Interviewer: The target is a DUF2746 domain-containing protein from Actinomycetota: MEVVVVLALVAGGGLAYRWVRRRPGVPMKWQTSQSVAADLHRRMHRSLDRTRGTVSEARKRGVPTSGYEGLCDRLAATGRAIDDQLVLASQLPPEARHKVLQELRYRIADVEKTGERIGRAALEAATPLVGSIDDALHDINQRLDHHAEAINELRELGG

The starting design is an 83-residue minibinder: PSAEEEKARLEGIAFEMMPEAAGLIIETHDKIKELEKELEKVGKDSPKGKKLIKKIEILEKKLMRLLAIHFDVEIIYAYLINN

Predicted complex (target, then binder):
């Protein structure tokens, strides 16, 4: 499965009309700037750094983490696509900028939540399972059931 | 059923769900591209164009939900094969 292709499609699908105006990387001044876009950039990258640090900690404990490292790479690619949108948003007139930044804030929150889930899964793999495997499997079963229902609903949406 | 049996069952479900979600993601992205081409032809201000914009917005939200599902199923699968 080409997860990198899927992430690129999502970024492209949400950014397709913006490809004409693509911008290279984030301005260096965003490391210290007080703008809303710069703050969102710093917030998102702190979260991505924490996730990679957590996976690195699990690797130091001797657990195979190549799957989690791959997920970190894909999440970082999503973060770079969001950075491109932050740059474009910062160049919009004020009346348009607010709405776009609000949408990007939600996408950044999703990136942060996904990163926390990756980090938690990696640490749980590094920790001996004692009496908690049944709870973990129950949680997974519920999540997969919810995902199966969502896929069925989404298959019909927009048809 | 033992924990090992339940783990194997859930692993199979996740393994099958990943390509299912990925297929829908590709289909949805392709549909969005098709509608964007049609929107360019008819113009965003036409009555048809305004309907296309709304349909594209619905499909973009669908795409984001599918990606979130695909990510979570991949996380689940990675957990199951490593534990």
């Amino acid at each position: 499965m080409e997860v990198v292709v899927v992430l690129a499609l999502v970024a492209g699908g949400g950014l397709a009309y913006r490809w004409v105006r693509r911008r290279p990387g984030v301005p260096m001044k965003w490391q210290t700037s007080q703008s809303v876009a710069a703050d969102l950039h710093r917030r998102m990258h702190r979260s991505l750094d924490r996730t990679r640090g957590t996976v690195s900690e699990a690797r130091k404990r001797g657990v195979p983490t190549s799957g989690y490292e791959g997920l970190c790479d894909r999440l970082a690619a999503t973060g770079r696509a969001i950075d491109d949108q932050l740059v474009l948003a910062s160049q919009l007139p004020p009346e348009a900028r607010h709405k776009v930044l609000q949408e990007l804030r939600y996408r950044i929150a999703d990136v942060e939540k996904t990163g926390e889930r990756i980090g938690r899964a990696a640490l749980e793999a590094a920790t001996p399972l004692v009496g908690s495997i049944d709870d973990a499997l129950h949680d997974i079963n519920q999540r997969l059931d919810h995902h199966a229902e969502a896929i069925n609903e989404l298959r019909e949406l927009g048809g | 059923p033992s924990a090992e049996e339940e783990k194997a069952r859930l692993e199979g479900i996740a393994f099958e769900m990943m390509p299912e979600a990925a297929g829908l993601i590709i289909e949805t992205h392709d549909k969005i591209k098709e509608l964007e081409k049609e929107l360019e032809k008819v113009g965003k201000d036409s009555p048809k164009g305004k309907k296309l914009i709304k349909k594209i917005e619905i499909l973009e939200k669908k795409l984001m939900r599918l990606l979130a599902i695909h990510f979570d199923v991949e996380i689940i699968y990675a957990y199951l094969i490593n534990n």

How does it sit?

Designer: Every structure and binding effect here is computed, with nothing measured. The binder's first helix lays Leu10 and Met17 along a largely hydrophobic target stripe, from Leu137 to Ile151. Its second helix shares that stripe and also reaches target Leu71, Arg74 and Ile118.

Interviewer: Is the binder mutant Leu66→Ala/Ile69→Phe stronger than the start?

Designer: No, it is predicted to be far weaker. Originally, Leu66 rests against target Leu154, and Ile69 against target His147 and Ile151. The mutant cannot be placed reliably, so a cavity at 66 or crowding at 69 is only a guess.

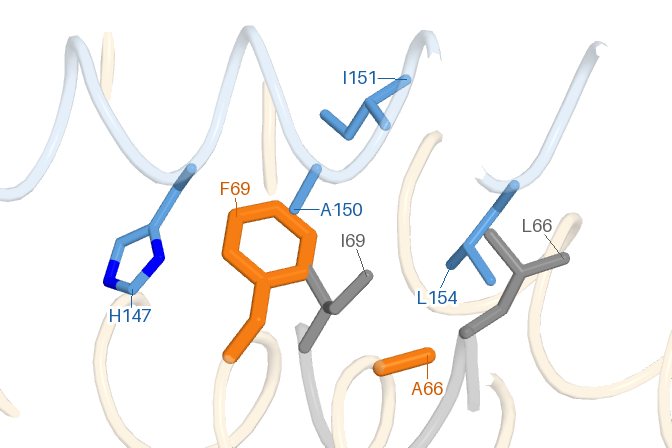
Leu66→Ala/Ile69→Phe, with old side chains gray, new ones orange, and target His147, Ile151 and Leu154 blue. In every panel, a dashed line is a polar contact in that particular model; only those that persist from model to model count as bonds in the text.

Interviewer: Does Ala22→Gly/Tyr79→Val improve recognition of the target?

Designer: Yes, predicted recognition improves, and this becomes the working design. Position 22 loses a faint contact with target Val6. Tyr79 lies against target Glu124, Ala136 and Ile140, whereas valine only grazes that area. The binder shifts and sheds other contacts too, leaving the gain unexplained.

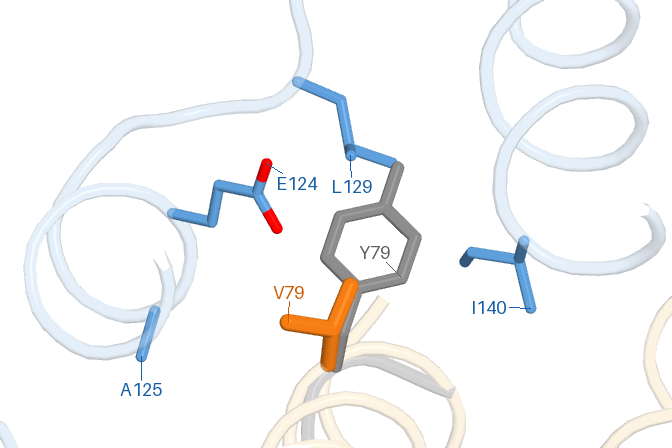
Tyr79→Val near target Glu124, Leu129 and Ile140, with the old binder overlaid on the new pose.

Interviewer: Is Met64→Tyr a help, a hindrance, or neither?

Designer: Neither, really, by prediction. On the second helix, methionine skims target Leu75 and Thr114, and tyrosine merely skims target Arg107 and Thr114. Methionine stays.

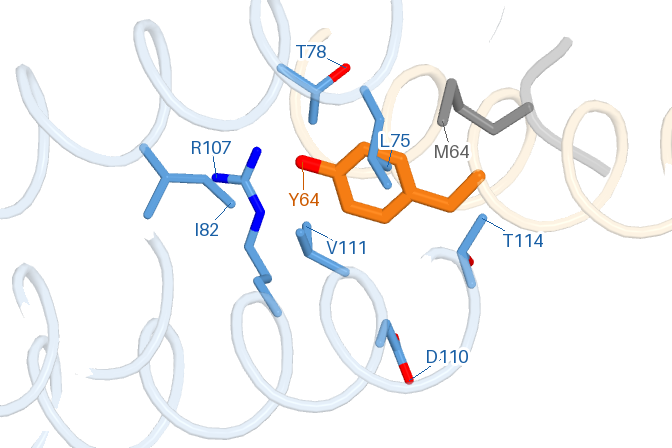
Met64→Tyr near target Leu75, Arg107 and Thr114.

Interviewer: Is Met64→Tyr/Leu67→Gln/Phe71→Trp a stronger binder than the working design?

Designer: Yes, it is predicted to be stronger, and all three carry forward. Tyr64 now hydrogen-bonds to target Asp110, while Gln67 gives up leucine's contact with target Leu71. Trp71 trades that same leucine for target Arg74, Leu75 and Thr114. The binder shifts, gaining salt bridges from Asp72 to target Arg117 and from Glu74 to target Arg74. The larger ring may fill its site better, but no single replacement can take the credit.

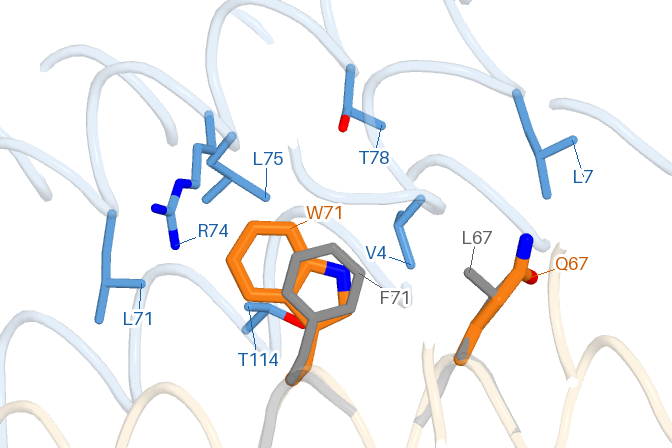
Leu67→Gln/Phe71→Trp near target Leu71, Arg74, Leu75 and Thr114, with the old binder overlaid on the new pose.

Interviewer: Does Trp71→Arg/Ile76→Ala improve recognition?

Designer: No, modelled recognition worsens sharply. Arg71 exchanges the ring's packing for a salt bridge with target Asp110. Ile76 reaches target Ile140, Arg143 and Leu144, but alanine keeps only Ile140. The new charge pair apparently cannot repay the lost packing.

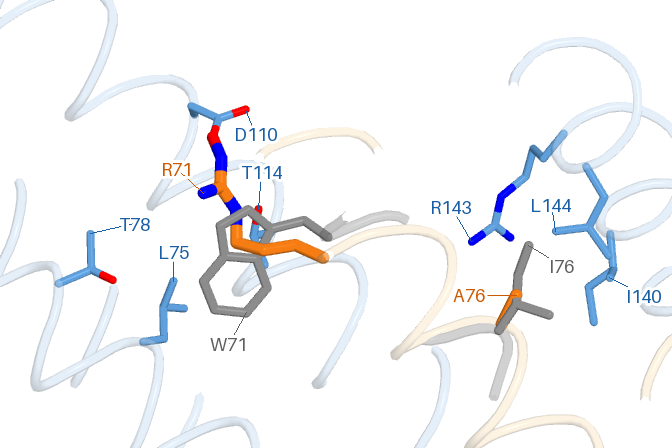
Trp71→Arg/Ile76→Ala near target Leu75, Asp110, Ile140 and Leu144.

Interviewer: What is your verdict on Ile58→Met/Arg65→Lys/Glu74→Gln: help, hindrance, or neither?

Designer: Neither, as computed, so the working design stands. Met58 keeps target Leu157 and adds Gly158, and Lys65 meets target Leu154 as arginine does. Gln74 turns the salt bridge with target Arg74 into a hydrogen bond. Each seems to preserve roughly the old role.

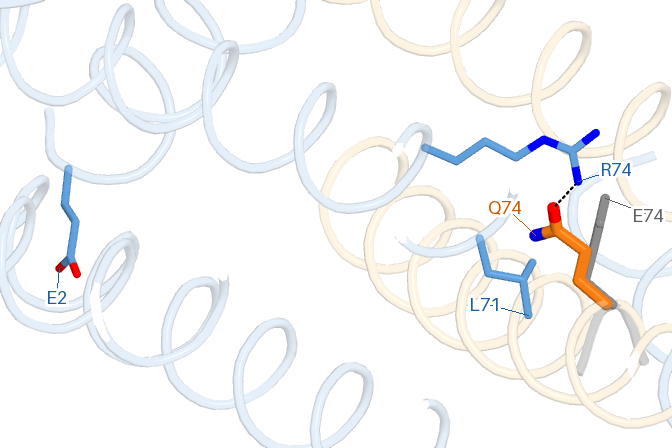
Glu74→Gln near target Glu2, Leu71 and Arg74.

Interviewer: Is Leu10→Ile/Ile25→Leu/Ile75→Phe a stronger binder?

Designer: No, it is expected to be much weaker. Position 10 keeps target Leu137 and Asn141 but loses Ile140 and Leu144. Position 75 keeps target Arg117 but swaps Ile118 for Ala121, and position 25 makes no lasting contact either way. All remain hydrophobic, which suggests that shape matters.

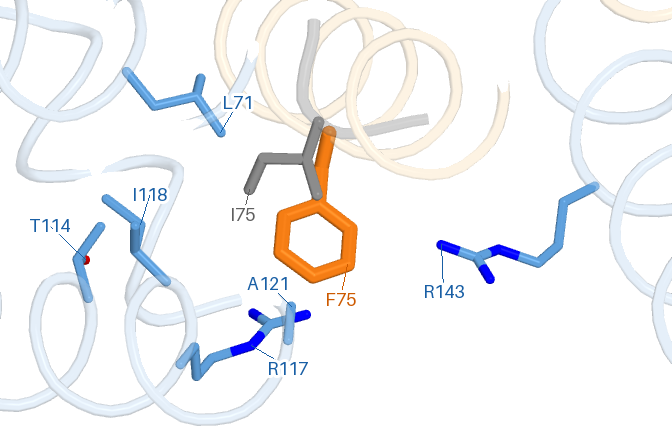
Ile75→Phe near target Arg117, Ile118 and Ala121.

Interviewer: Does Ile58→Met/Glu74→Gln confer better recognition?

Designer: No, predicted recognition worsens. Met58 again adds target Gly158, but Gln74 now has no stable partner. The binder shifts, bringing Asn83 onto target Leu129 while Trp71 loses its packing. The contacts do not reveal why including Lys65 makes this pair tolerable.

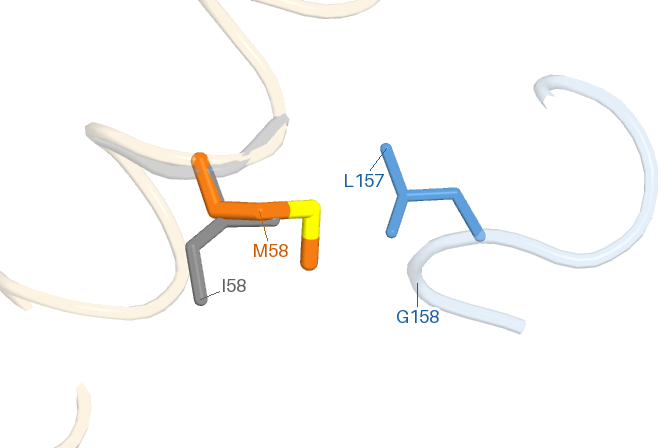
Ile58→Met near target Leu157 and Gly158, with the old binder overlaid on the new pose.

Interviewer: Does Leu59→Arg/Tyr64→Phe/Glu74→Asn help, hinder, or do neither?

Designer: It greatly hinders predicted binding. Position 59 goes from touching target Gly158 to hydrogen-bonding with its backbone. Phe64 lacks the hydroxyl for bonding to target Asp110, and Asn74 offers target Arg74 a hydrogen bond without a charge. Binder Ile75 also loses target Ile118, and Asp72 its bridge to target Arg117, so the cost may be shared.

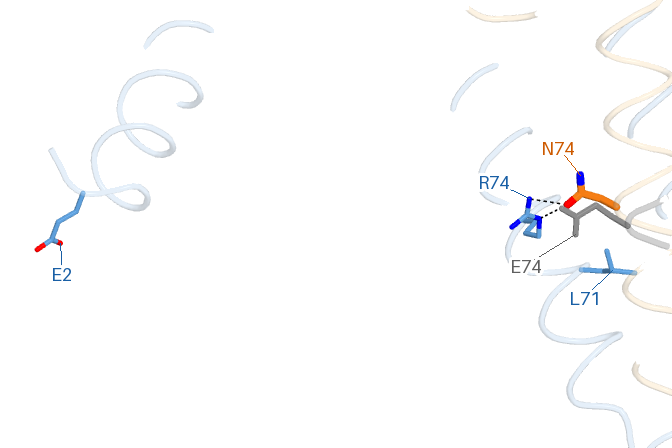
Glu74→Asn near target Glu2, Leu71 and Arg74.

Interviewer: Is the Gly22→Ala mutant stronger?

Designer: No, it is predicted to be equivalent, and glycine stays. Neither residue steadily engages the target from this first-helix position. That hints that Val79 drives the earlier gain, although the surrounding design now differs.

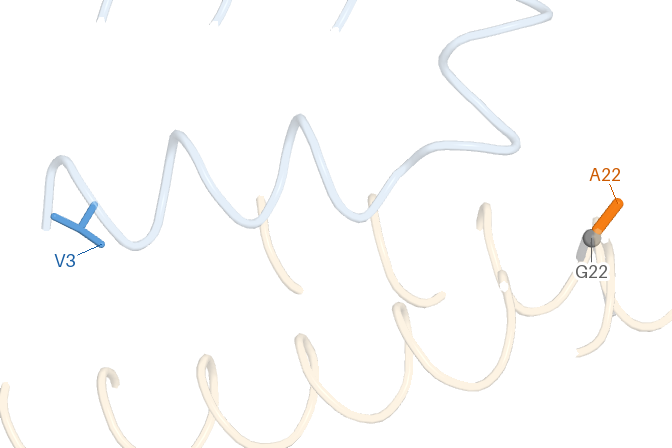
Gly22→Ala near target Val3.

Interviewer: Does Glu74→Gln alone improve recognition?

Designer: No, computed recognition worsens. Glutamine loses both the salt bridge to target Arg74 and the contact with target Leu71, while binder Asp72 and Ile75 let go of target Arg117. The negative charge probably helps seat this part of the helix.

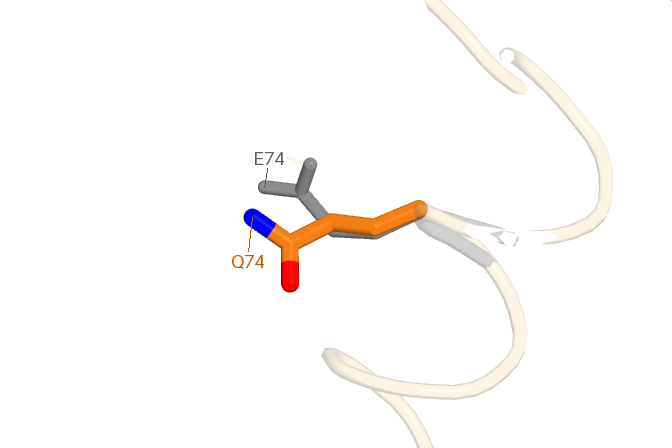
Glu74→Gln, with the old binder overlaid on the new pose and no target residue near enough to draw.

Interviewer: And Asn82→Thr: help, hindrance, or neither?

Designer: A help to predicted binding, and it joins the working design. At the end of the second helix, threonine keeps asparagine's contact with target Tyr68 and adds Pro64 in a target loop. Its methyl group plausibly suits those rings.

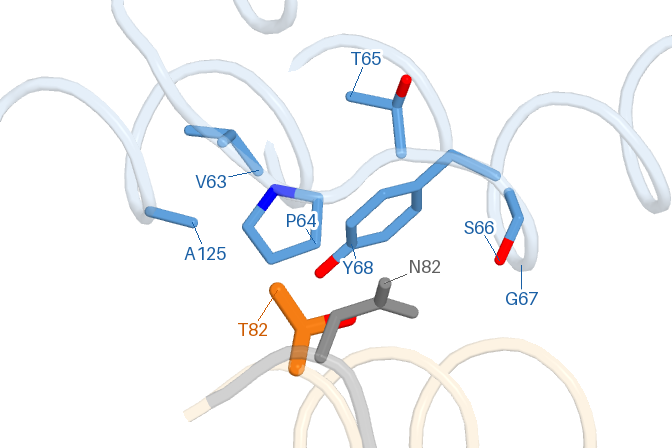
Asn82→Thr near target Val63, Pro64 and Tyr68.

Interviewer: Is the Ile75→Val mutant stronger than that?

Designer: No, it is modelled as far weaker. Isoleucine sits against target Ile118, while valine, one carbon smaller, only brushes it and its neighbours. The pose moves, and binder His29 loses target Leu7. This site appears to need isoleucine's reach.

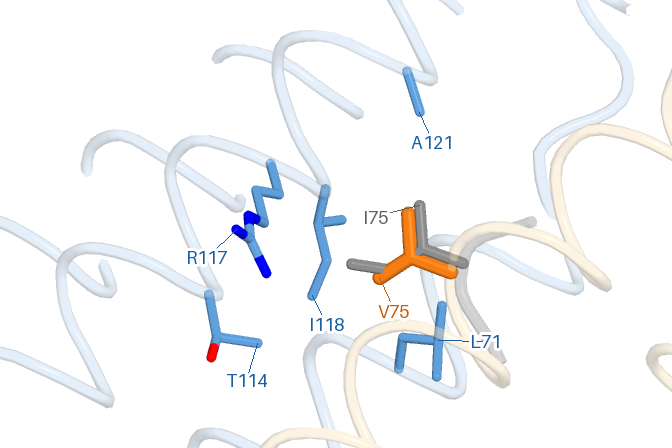
Ile75→Val near target Leu71, Arg117, Ile118 and Ala121.

Interviewer: Does Leu10→Met/Met17→Gln/Glu74→Gln improve recognition?

Designer: No, predicted recognition is much worse. Met10 retains leucine's partners. Gln17 hydrogen-bonds to the backbone of target Leu144 and keeps Ile151, but loses methionine's packing against Leu144, His147 and Ala148. Gln74 forfeits the salt bridge, and the binder shifts. A polar group on the hydrophobic stripe may add to the cost of the lost charge.

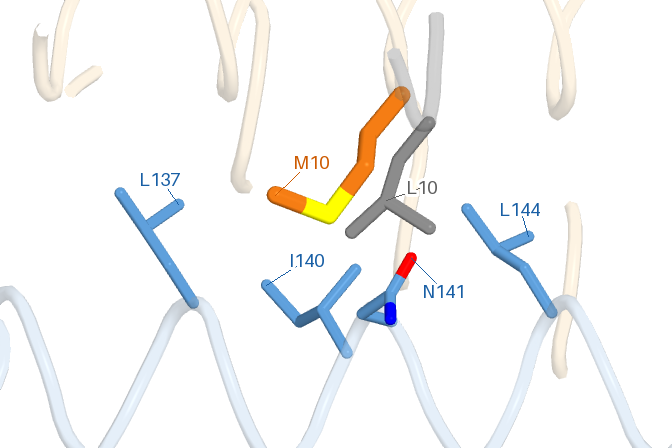
Leu10→Met near target Leu137, Ile140, Asn141 and Leu144.

Interviewer: Your verdict on Glu6→Lys/Asp72→Ala?

Designer: A large hindrance, by prediction. In the working design, Glu6 leans on target Leu137, while Asp72 forms a salt bridge with target Arg143 and a hydrogen bond with target His147. The mutant has no dependable placement. Alanine can make neither bond, a plausible cause, but the charge reversal at 6 may contribute.

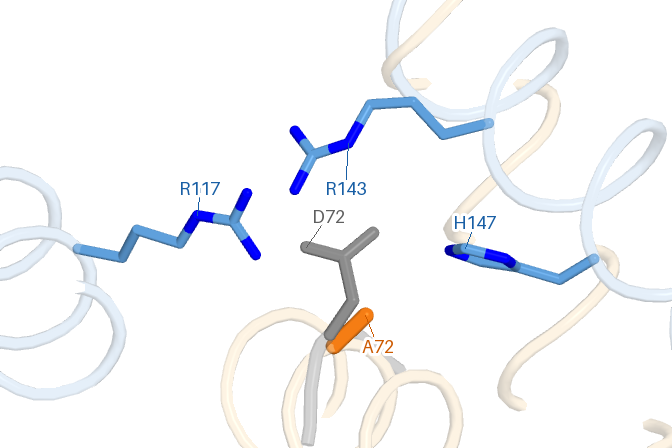
Asp72→Ala near target Arg117, Arg143 and His147, with the mutant overlaid on the earlier pose.

Interviewer: Which design is best overall?

Designer: The one carrying Ala22→Gly/Met64→Tyr/Leu67→Gln/Phe71→Trp/Tyr79→Val/Asn82→Thr, predicted to bind far better than the start: PSAEEEKARLEGIAFEMMPEAGGLIIETHDKIKELEKELEKVGKDSPKGKKLIKKIEILEKKLYRLQAIHWDVEIIYAVLITN

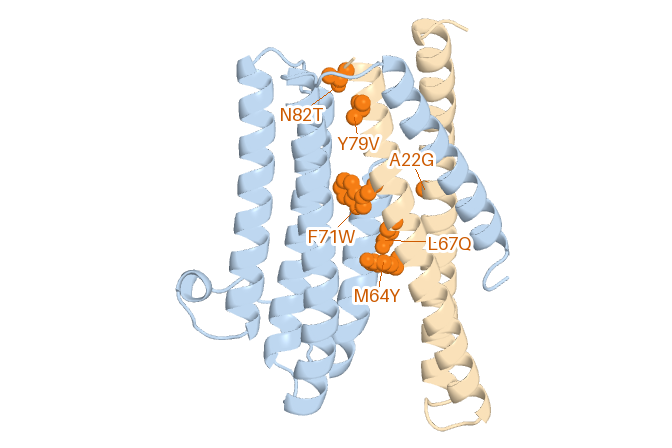
The final complex, with the target pale blue, the binder pale orange, and side chains that differ from the start as orange spheres.

Interviewer: What does this target want from a binder?

Designer: The predictions favor closely fitting hydrophobic side chains, with binder Leu10, Met17, Leu66, Ile69 and Ile76 along the target helix from Leu137 to Leu154. They also favor a broad ring at binder position 71, isoleucine at 75 and threonine at 82. Around that packing, they favor matched polar groups: Glu74 for target Arg74, Asp72 for target Arg143 and His147, and Tyr64 for target Asp110.

Single replacements support the choices at 74, 75 and 82, while the rest rely on contacts and combined changes. The predictions argue against shrinking or reshaping the central hydrophobic residues, trading their packing for polar bonds, or neutralizing the binder's acids at 72 and 74.